# A Minibinder on the Surface of a STAS Domain

The binder covers a patch of helices and loops on a STAS domain-containing protein from an unclassified Streptomyces. Aromatic and aliphatic side chains lie among charged ones there, and the 64-residue minibinder meets them with two helices.

Target sequence: MANGWTVVEANEEVDMAFAPLVQAAVVRRLAEGQRHFVLDLCGTRFLDSMGLGMIVAITKHIKTGHGSLRIACADKWLLRVFSLGGLRHVYSFHDSVEQAIAQSPGTSTWPVRSATGHS

Starting binder: PPPWARGMSPAERAELFRELHRRSNEAFRLGRRYHDAGDDERAERALREQRRYVVMMFEIEAAN

Structure prediction before any mutation:
């Protein structure tokens, strides 16, 4: 753990073979009492539909456990892929793991939509 | 099950899922090429195609 965060490092390609391993690791860490996660995509160059599904699935698990999730990712194309279905605004995105863990989880909240008075 | 998948056997849904997976991956790679070339309109079109395939894959999973 780093500054209260559990960092889960993804592979260069997050696909059908790898995505279940990441999901299982998150579920195990939740069962161990960990609640605040950083998904490290900084080394990731490919994210298929199974990888996206994994991210949605771990989001549900973490929210059910009253935890938080940040994503470390600086690849501009991957960030556009997160725009699929509005996922870009669901998570706090950071250019590096170091930036993602700089603030302890005690200040972390899920991002909120800005539609409540601003667009 | 989604309306477009009614009457499909589990084997047929699995085959369609694999084809949608291939198409979504192709759209991802094509979109990256357009994005890197600065062709935002074609990159956005590829992204919408990828989204369509990914949504269908999630609908198949929900029906299982």
């Amino acid at each position: 753990m780093a500054n209260g965060w559990t960092v889960v490092e993804a592979n260069e390609e997050v696909d059908m073979a790898f995505a279940p391993l990441v999901q299982a690791a998150v579920v195990r860490r939740l069962a161990e009492g960990q609640r605040h996660f950083v998904l490290d995509l900084c080394g990731t160059r490919f994210l298929d539909s199974m990888g996206l599904g994994m991210i949605v699935a771990i989001t549900k698990h973490i929210k059910t456990g009253h935890g938080s999730l940040r994503i470390a990712c600086a690849d501009k194309w991957l960030l556009r892929v997160f725009s699929l279905g509005g996922l870009r605004h669901v998570y706090s995105f950071h250019d590096s793991v170091e930036q993602a863990i700089a603030q302890s989880p005690g200040t972390s909240t899920w991002p909120v939509r800005s539609a409540t008075g601003h667009s | 099950p989604p309306p477009w998948a009614r009457g499909m056997s589990p084997a047929e849904r699995a085959e369609l899922f694999r084809e949608l997976h291939r198409r979504s991956n192709e759209a991802f790679r094509l979109g990256r090429r357009y994005h890197d070339a600065g062709d935002d309109e074609r990159a956005e079109r590829a992204l919408r195609e990828q989204r369509r395939y990914v949504v269908m894959m999630f609908e198949i999973e929900a029906a299982n």

Nothing here is measured in a lab: structures and outcomes alike are computed. Each trial edits the template, meaning the best design so far. Target residues are always marked as such, and all others belong to the binder.

## Helix 2 beside target Leu52

Gln50 only grazes target Leu47, Leu52 and Val81, while Phe58 rests on target Gly53. Would p.Gln50Tyr/p.Phe58Trp be expected to bind less well than the starting design?

No, much better binding is predicted, and this becomes the template. Tyr50 lies against target Leu52 and Val81 and hydrogen-bonds to the backbone of target Leu47. Trp58 meets target Leu52 and hydrogen-bonds to the backbone of target Ser49. Rings that combine nonpolar surface with a polar group seem to suit this patch, though neither edit can take sole credit.

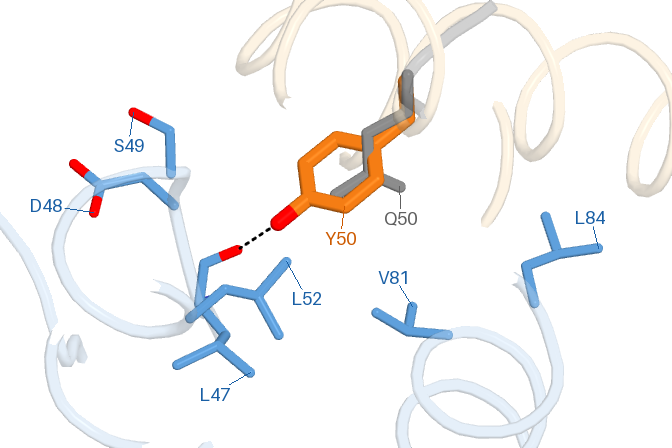
The p.Gln50Tyr site, with the old side chain gray, the new one orange and target residues, including Leu47, Leu52 and Val81, blue. Each close-up shows one of several predicted models, with close polar atoms joined by dashes; the description keeps to bonds found in a majority of the models.

## Both helices around target Trp77 and Arg80

His35 on helix 1 touches target Lys76 and Trp77 and hydrogen-bonds to target Arg80, with which Asp40 on helix 2 forms a salt bridge. If p.His35Arg/p.Asp40Ser were the only difference from the template, would predicted binding remain the same?

No, it would fall sharply. The binder cannot be placed reliably, so its new contacts are unknown. Adding a positive charge and removing a negative one near target Arg80 plausibly causes repulsion.

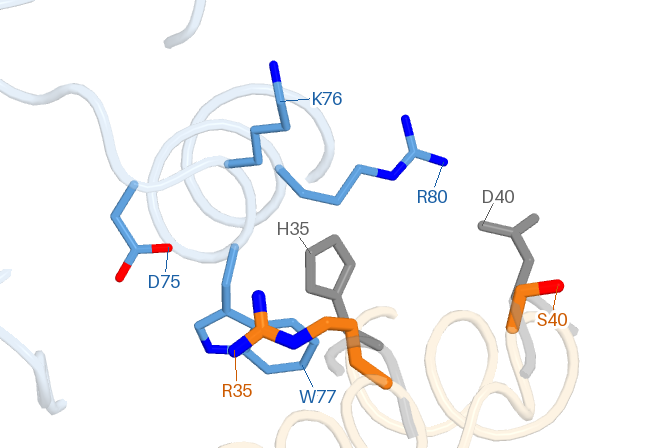
The p.His35Arg/p.Asp40Ser sites with target Lys76, Trp77 and Arg80.

Arg32 on helix 1 forms a salt bridge with target Asp75, lies against target Trp77 and Arg45, and hydrogen-bonds to the latter's backbone despite their like charges. Arg48 on helix 2 has no lasting contact. Can I order p.Arg32Val/p.Arg48Met without expecting to lose binding?

No, a large drop is predicted, and no dependable arrangement of the complex emerges. Valine may be a poor substitute for arginine's reach, but the edits' effects cannot be separated.

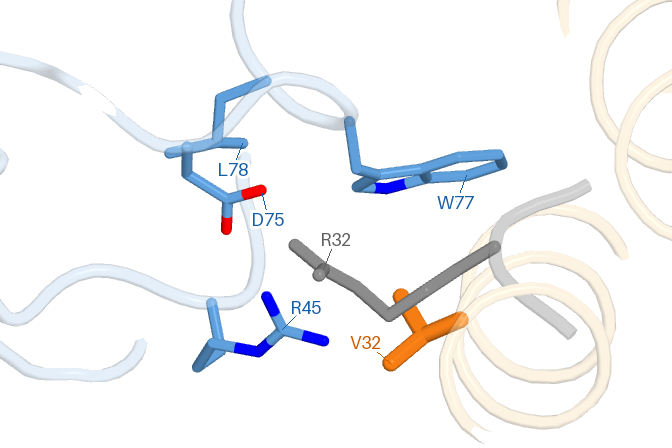
The p.Arg32Val site with target Arg45, Asp75 and Trp77.

What would you expect from p.Arg32His/p.Trp58Leu, which replaces both the partner of target Asp75 and the ring against target Ser49 and Leu52?

Expect much weaker predicted binding. His32 still touches target Trp77 and hydrogen-bonds to target Arg45 and Asp75, but Leu58 makes no stable contact. Losing tryptophan's broad ring and hydrogen-bond donor probably contributes.

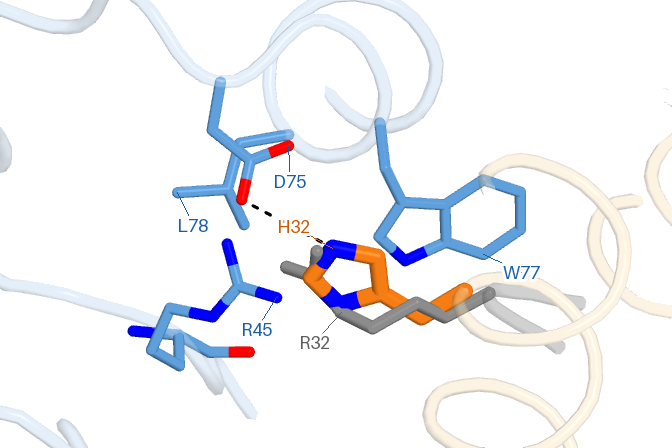
The p.Arg32His site with target Arg45, Asp75 and Trp77.

On helix 2, Glu44 forms a salt bridge with target Arg80, and Leu47 nestles among target Trp77, Arg80, Val81 and Leu84. Would p.Glu44Arg/p.Leu47Arg be expected to bind less well than the template?

Yes, far weaker binding is predicted. Arg44 finds no steady partner, Arg47 keeps leucine's neighbors but brings positive charge close to target Arg80, and Asp40 loses its salt bridge. Repulsion is the likely cause.

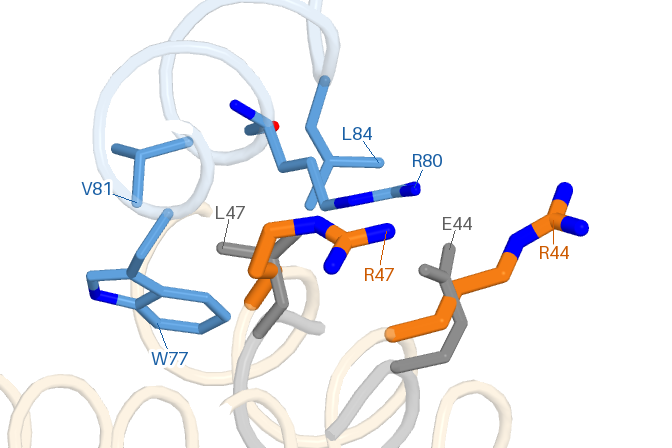
The p.Glu44Arg/p.Leu47Arg sites with target Trp77, Arg80, Val81 and Leu84.

Ala43 on helix 2 brushes target Trp77 and Arg80, which Leu47 contacts more fully. With p.Ala43Leu/p.Leu47Val as the only difference, would predicted binding remain the same?

No, it would decrease greatly. Leu43 presses on both residues, while Val47 retains only target Trp77 and Leu84. His35 and Asp40 lose their polar bonds to target Arg80, suggesting that bulk at position 43 displaces it.

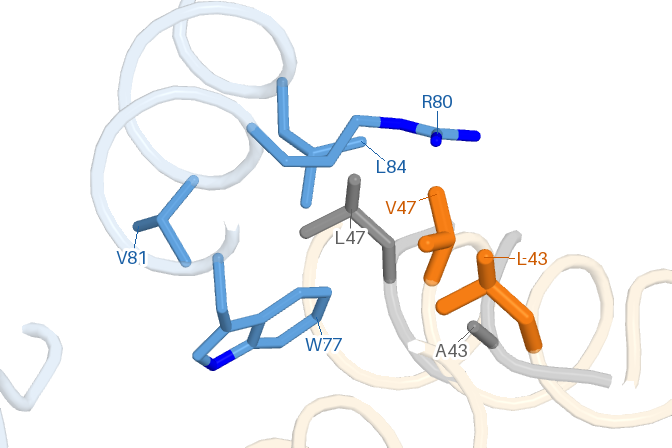
The p.Ala43Leu/p.Leu47Val sites with target Trp77, Arg80, Val81 and Leu84.

Phe17 on helix 1 touches target Met50, and His35 meets target Lys76, Trp77 and Arg80. Can I order p.Phe17Tyr/p.His35Ser without expecting a loss?

Yes, predicted binding holds about steady, though the edits are not carried forward. Tyr17 still touches target Met50, and Ser35 keeps only target Trp77. Histidine's hydrogen bond therefore appears dispensable.

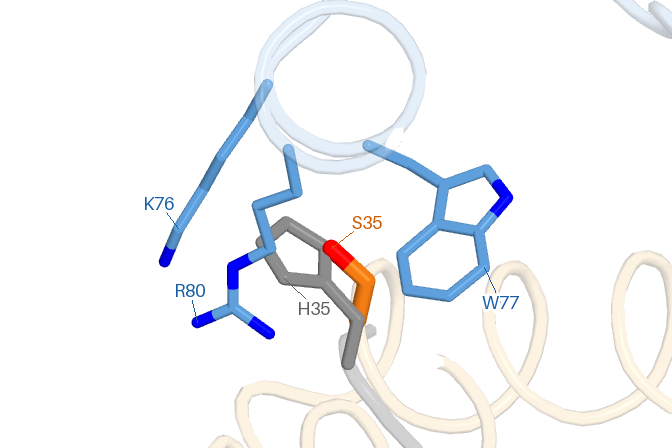
The p.His35Ser site with target Lys76, Trp77 and Arg80.

Arg32 engages target Arg45, Asp75 and Trp77, whereas Arg48 has no regular partner. What would you expect from p.Arg32Tyr/p.Arg48Tyr?

Expect much weaker predicted binding. Tyr32 touches the same residues and hydrogen-bonds to target Asp75, while Tyr48 stays unengaged. Asp36 gains a salt bridge to target Arg45 as Asp40 loses its own to target Arg80, so the polar contacts may be rearranging unfavorably.

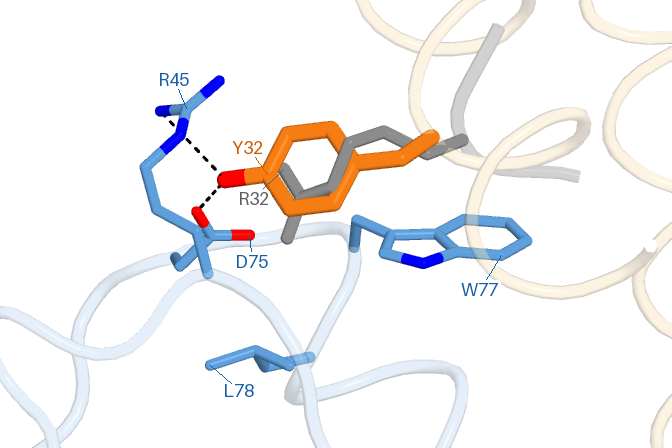
The p.Arg32Tyr site with target Arg45, Asp75 and Trp77.

Would weaker binding be expected from p.Arg32Ser/p.Leu47Ala, which shortens the side chains reaching target Asp75 and Val81, respectively?

Yes, far weaker binding is predicted. Ser32 keeps only target Trp77, Ala47 no longer reaches target Val81, and His35 loses its hydrogen bond. New hydrogen bonds from Tyr50 and Arg51 to the target backbone apparently fail to compensate.

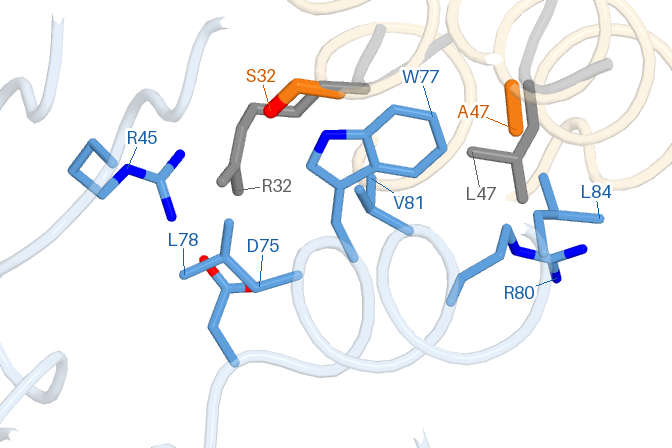
The p.Arg32Ser/p.Leu47Ala sites with target Asp75, Trp77, Arg80 and Val81.

Arg32 pairs with target Asp75, and Glu44 with target Arg80. If p.Arg32Gly/p.Glu44Asp were the only difference, would predicted binding remain the same?

No, it would decrease. Asp44 preserves its salt bridge, but Gly32 merely skims target Trp77. Lost packing, or glycine's tendency to loosen a helix, could account for the decline.

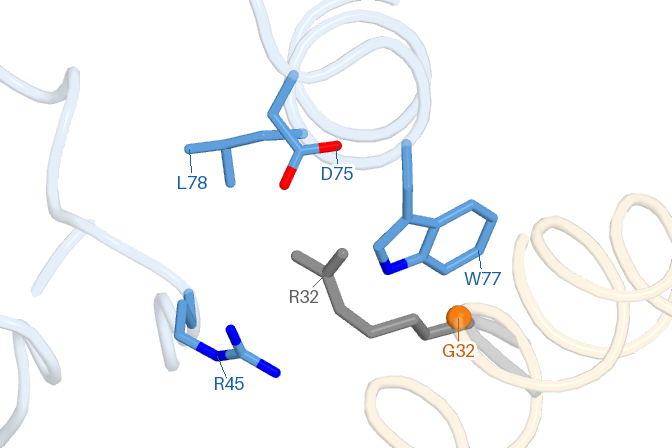
The p.Arg32Gly site with target Arg45, Asp75 and Trp77.

Arg29 on helix 1 leans on target Phe46, and Leu47 on target Trp77, Arg80, Val81 and Leu84. Can I order p.Arg29Glu/p.Leu47Ile without expecting to lose binding?

No, binding is predicted to drop. Glu29 hardly reaches target Phe46, and Ile47 retains only target Trp77. Thinner packing on both helices, with nothing gained in exchange, is a plausible reason.

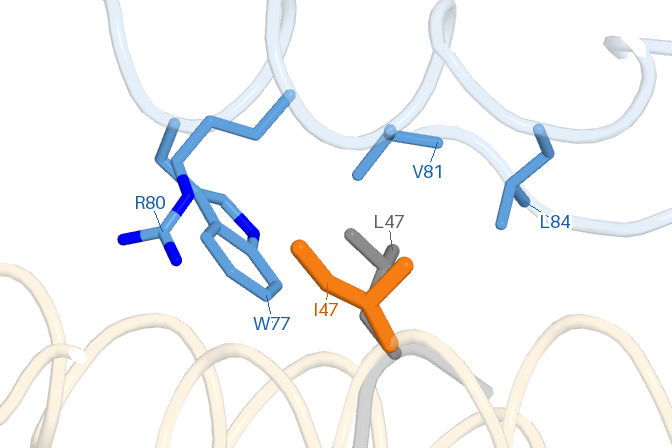
The p.Leu47Ile site with target Trp77, Arg80, Val81 and Leu84.

## Helix 2 along target Val81 and Leu84

Arg48 makes no persistent contact, while Arg51 lies against target Leu84. What would you expect from p.Arg48His/p.Arg51Lys?

Expect roughly unchanged predicted binding, so the template stays. His48 remains unengaged and Lys51 still meets target Leu84, presumably because lysine offers a hydrocarbon stalk much like arginine's.

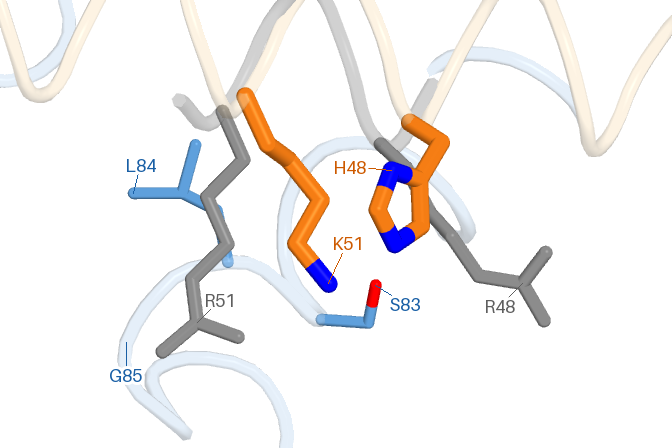
The p.Arg48His/p.Arg51Lys sites with target Ser83, Leu84 and Gly85.

Glu44 pairs with target Arg80, and Tyr50 covers target Leu52 and Val81 while bonding to the target backbone. Would p.Glu44Lys/p.Tyr50Lys be expected to bind less well?

Yes, a large loss is predicted. Lys44 scarcely contacts target Arg80, and Lys50 only brushes target Leu47, Ser49 and Leu52. His21, Met57 and Trp58 also lose packing. Reversing a charge and removing a ring together seem to loosen the wider interface.

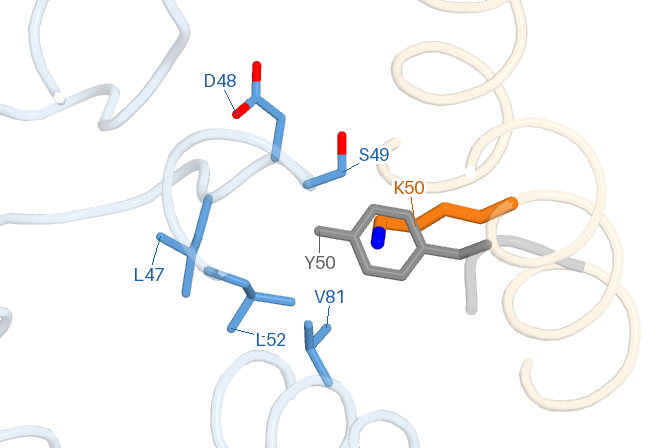
The p.Tyr50Lys site with target Leu47, Ser49, Leu52 and Val81.

Glu44 and Leu47 both meet target Arg80, by salt bridge and packing respectively. With p.Glu44Ala/p.Leu47Lys as the only difference, would predicted binding remain the same?

No, it would fall steeply. The modelled placement is too uncertain to yield contacts, but removing an acid and adding a base beside target Arg80 probably creates an electrostatic mismatch.

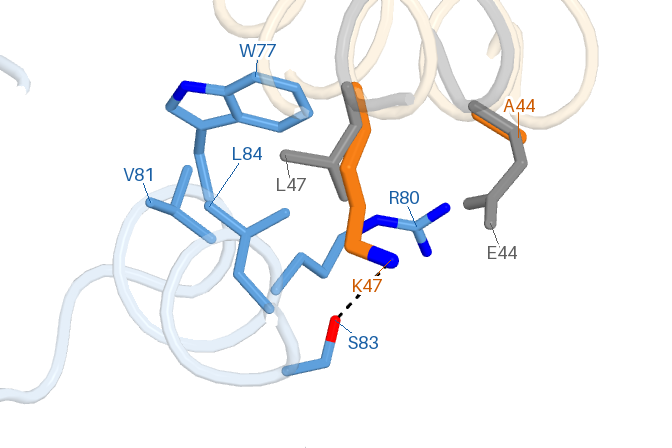
The p.Glu44Ala/p.Leu47Lys sites with target Trp77, Arg80, Val81 and Leu84.

Leu47 contacts target Trp77, Arg80, Val81 and Leu84, sharing the last with Arg51. Can I order p.Leu47Ala/p.Arg51Leu without expecting a loss?

Yes, binding is predicted to improve, and this becomes the template. Ala47 touches only target Trp77, but Leu51 covers target Leu84 and Gly85. Glu44 also settles against target Leu84, while Phe28 leaves target Leu47. Since Ala47 fares poorly alongside Ser32, the gain may come from nonpolar Leu51 or from the pairing, though neither edit is tested alone.

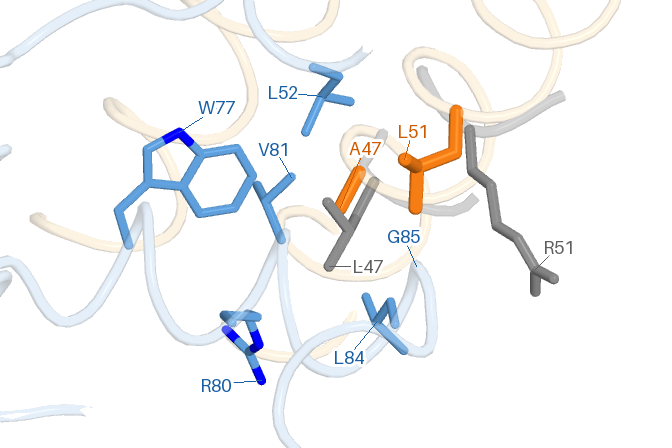
The p.Leu47Ala/p.Arg51Leu sites with target Trp77, Val81, Leu84 and Gly85.

In this template, Ala43 grazes target Trp77, and Leu51 rests on target Leu84 and Gly85. What would you expect from p.Ala43Phe/p.Leu51Lys?

Expect much weaker predicted binding, with no trustworthy structure to inspect. Phenylalanine may crowd position 43, as leucine seems to, and lysine returns a charge to a nonpolar contact.

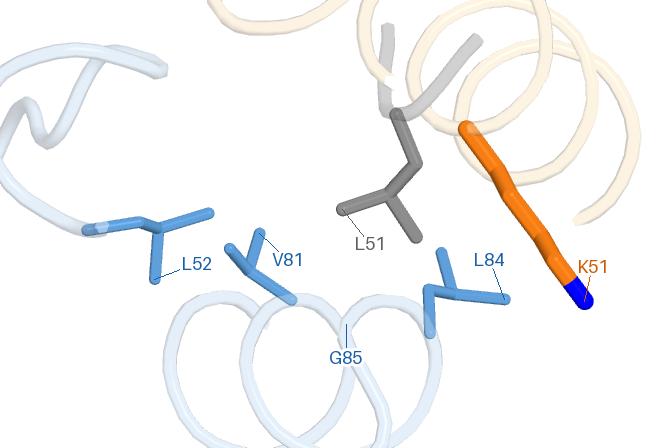
The p.Leu51Lys site with target Leu52, Val81, Leu84 and Gly85.

## Helix 1 along the target loops

Phe28 sits against target Arg45, Phe46, Trp77 and Leu78, and Arg32 still engages target Arg45, Asp75 and Trp77. Would p.Phe28Tyr/p.Arg32His be expected to bind less well than the template?

Yes, weaker binding is predicted. Tyr28 loses touch with target Arg45, and His32 keeps only target Trp77. The added hydroxyl may suit these nonpolar surroundings poorly, although histidine could equally be responsible.

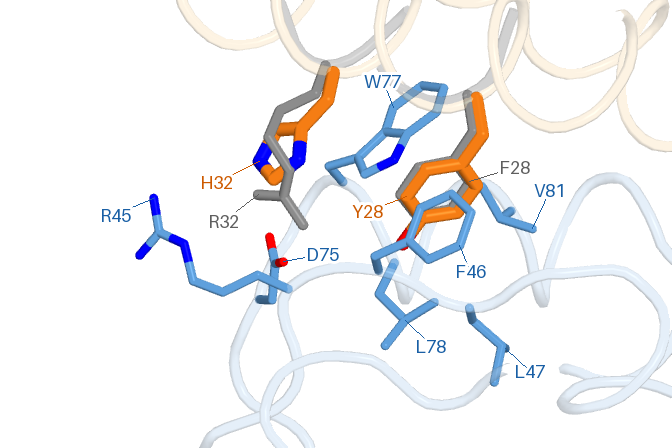
The p.Phe28Tyr/p.Arg32His sites with target Arg45, Phe46, Trp77 and Leu78.

Phe17 now has no lasting contact, while Arg32 pairs with target Asp75. If p.Phe17Tyr/p.Arg32Glu were the only difference, would predicted binding remain the same?

Yes, it would stay about the same, and the template is retained. Tyr17 brushes target Ser49 and Met50. Glu32 rests on target Trp77, with its negative charge close to target Asp75. The contacts do not explain this tolerance, which cautions against blaming earlier losses on the missing Arg32 salt bridge.

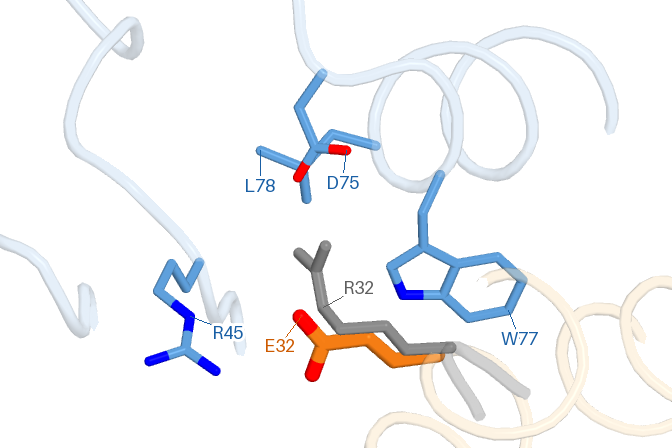
The p.Arg32Glu site with target Arg45, Asp75 and Trp77.

## The whole interface

The best design carries p.Leu47Ala/p.Gln50Tyr/p.Arg51Leu/p.Phe58Trp and is predicted to bind far better than the starting one.

Final binder: PPPWARGMSPAERAELFRELHRRSNEAFRLGRRYHDAGDDERAERAAREYLRYVVMMWEIEAAN

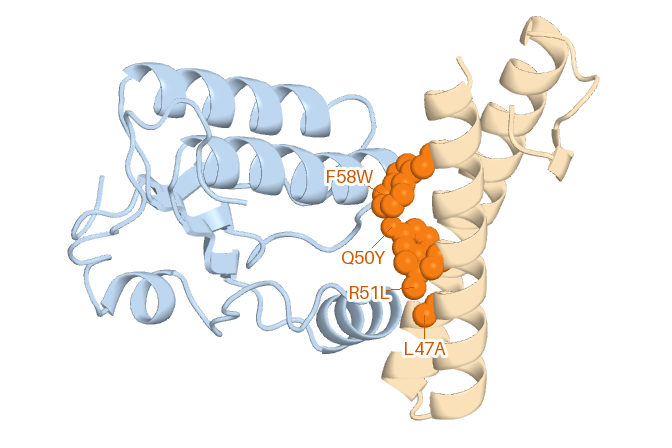
The final complex, with the target pale blue, the binder pale orange and side chains that differ from the start as orange spheres.

On helix 2, the predictions favor aromatic side chains that both cover target Leu52 and hydrogen-bond to the nearby backbone, as Tyr50 and Trp58 do. They also favor nonpolar Leu51 over target Leu84 and Gly85, paired with a small Ala47. Acids at positions 40 and 44 appear to suit the neighborhood of target Arg80, although only Asp40 keeps that salt bridge in the final design.

On helix 1, Phe28 supplies a nonpolar ring against target Phe46, Trp77 and Leu78. His21 hydrogen-bonds to target Asp48, and Arg29 pairs with target Glu13. Arginine is the safest choice at position 32, though glutamate is tolerated alongside Tyr17. Positions 17, 35 and 48 accept at least tyrosine, serine and histidine, respectively.

Because the edits come in pairs, these preferences remain inferences. The predictions argue against added positive charge near target Arg80, bulk at position 43, and giving up the rings at positions 50 and 58.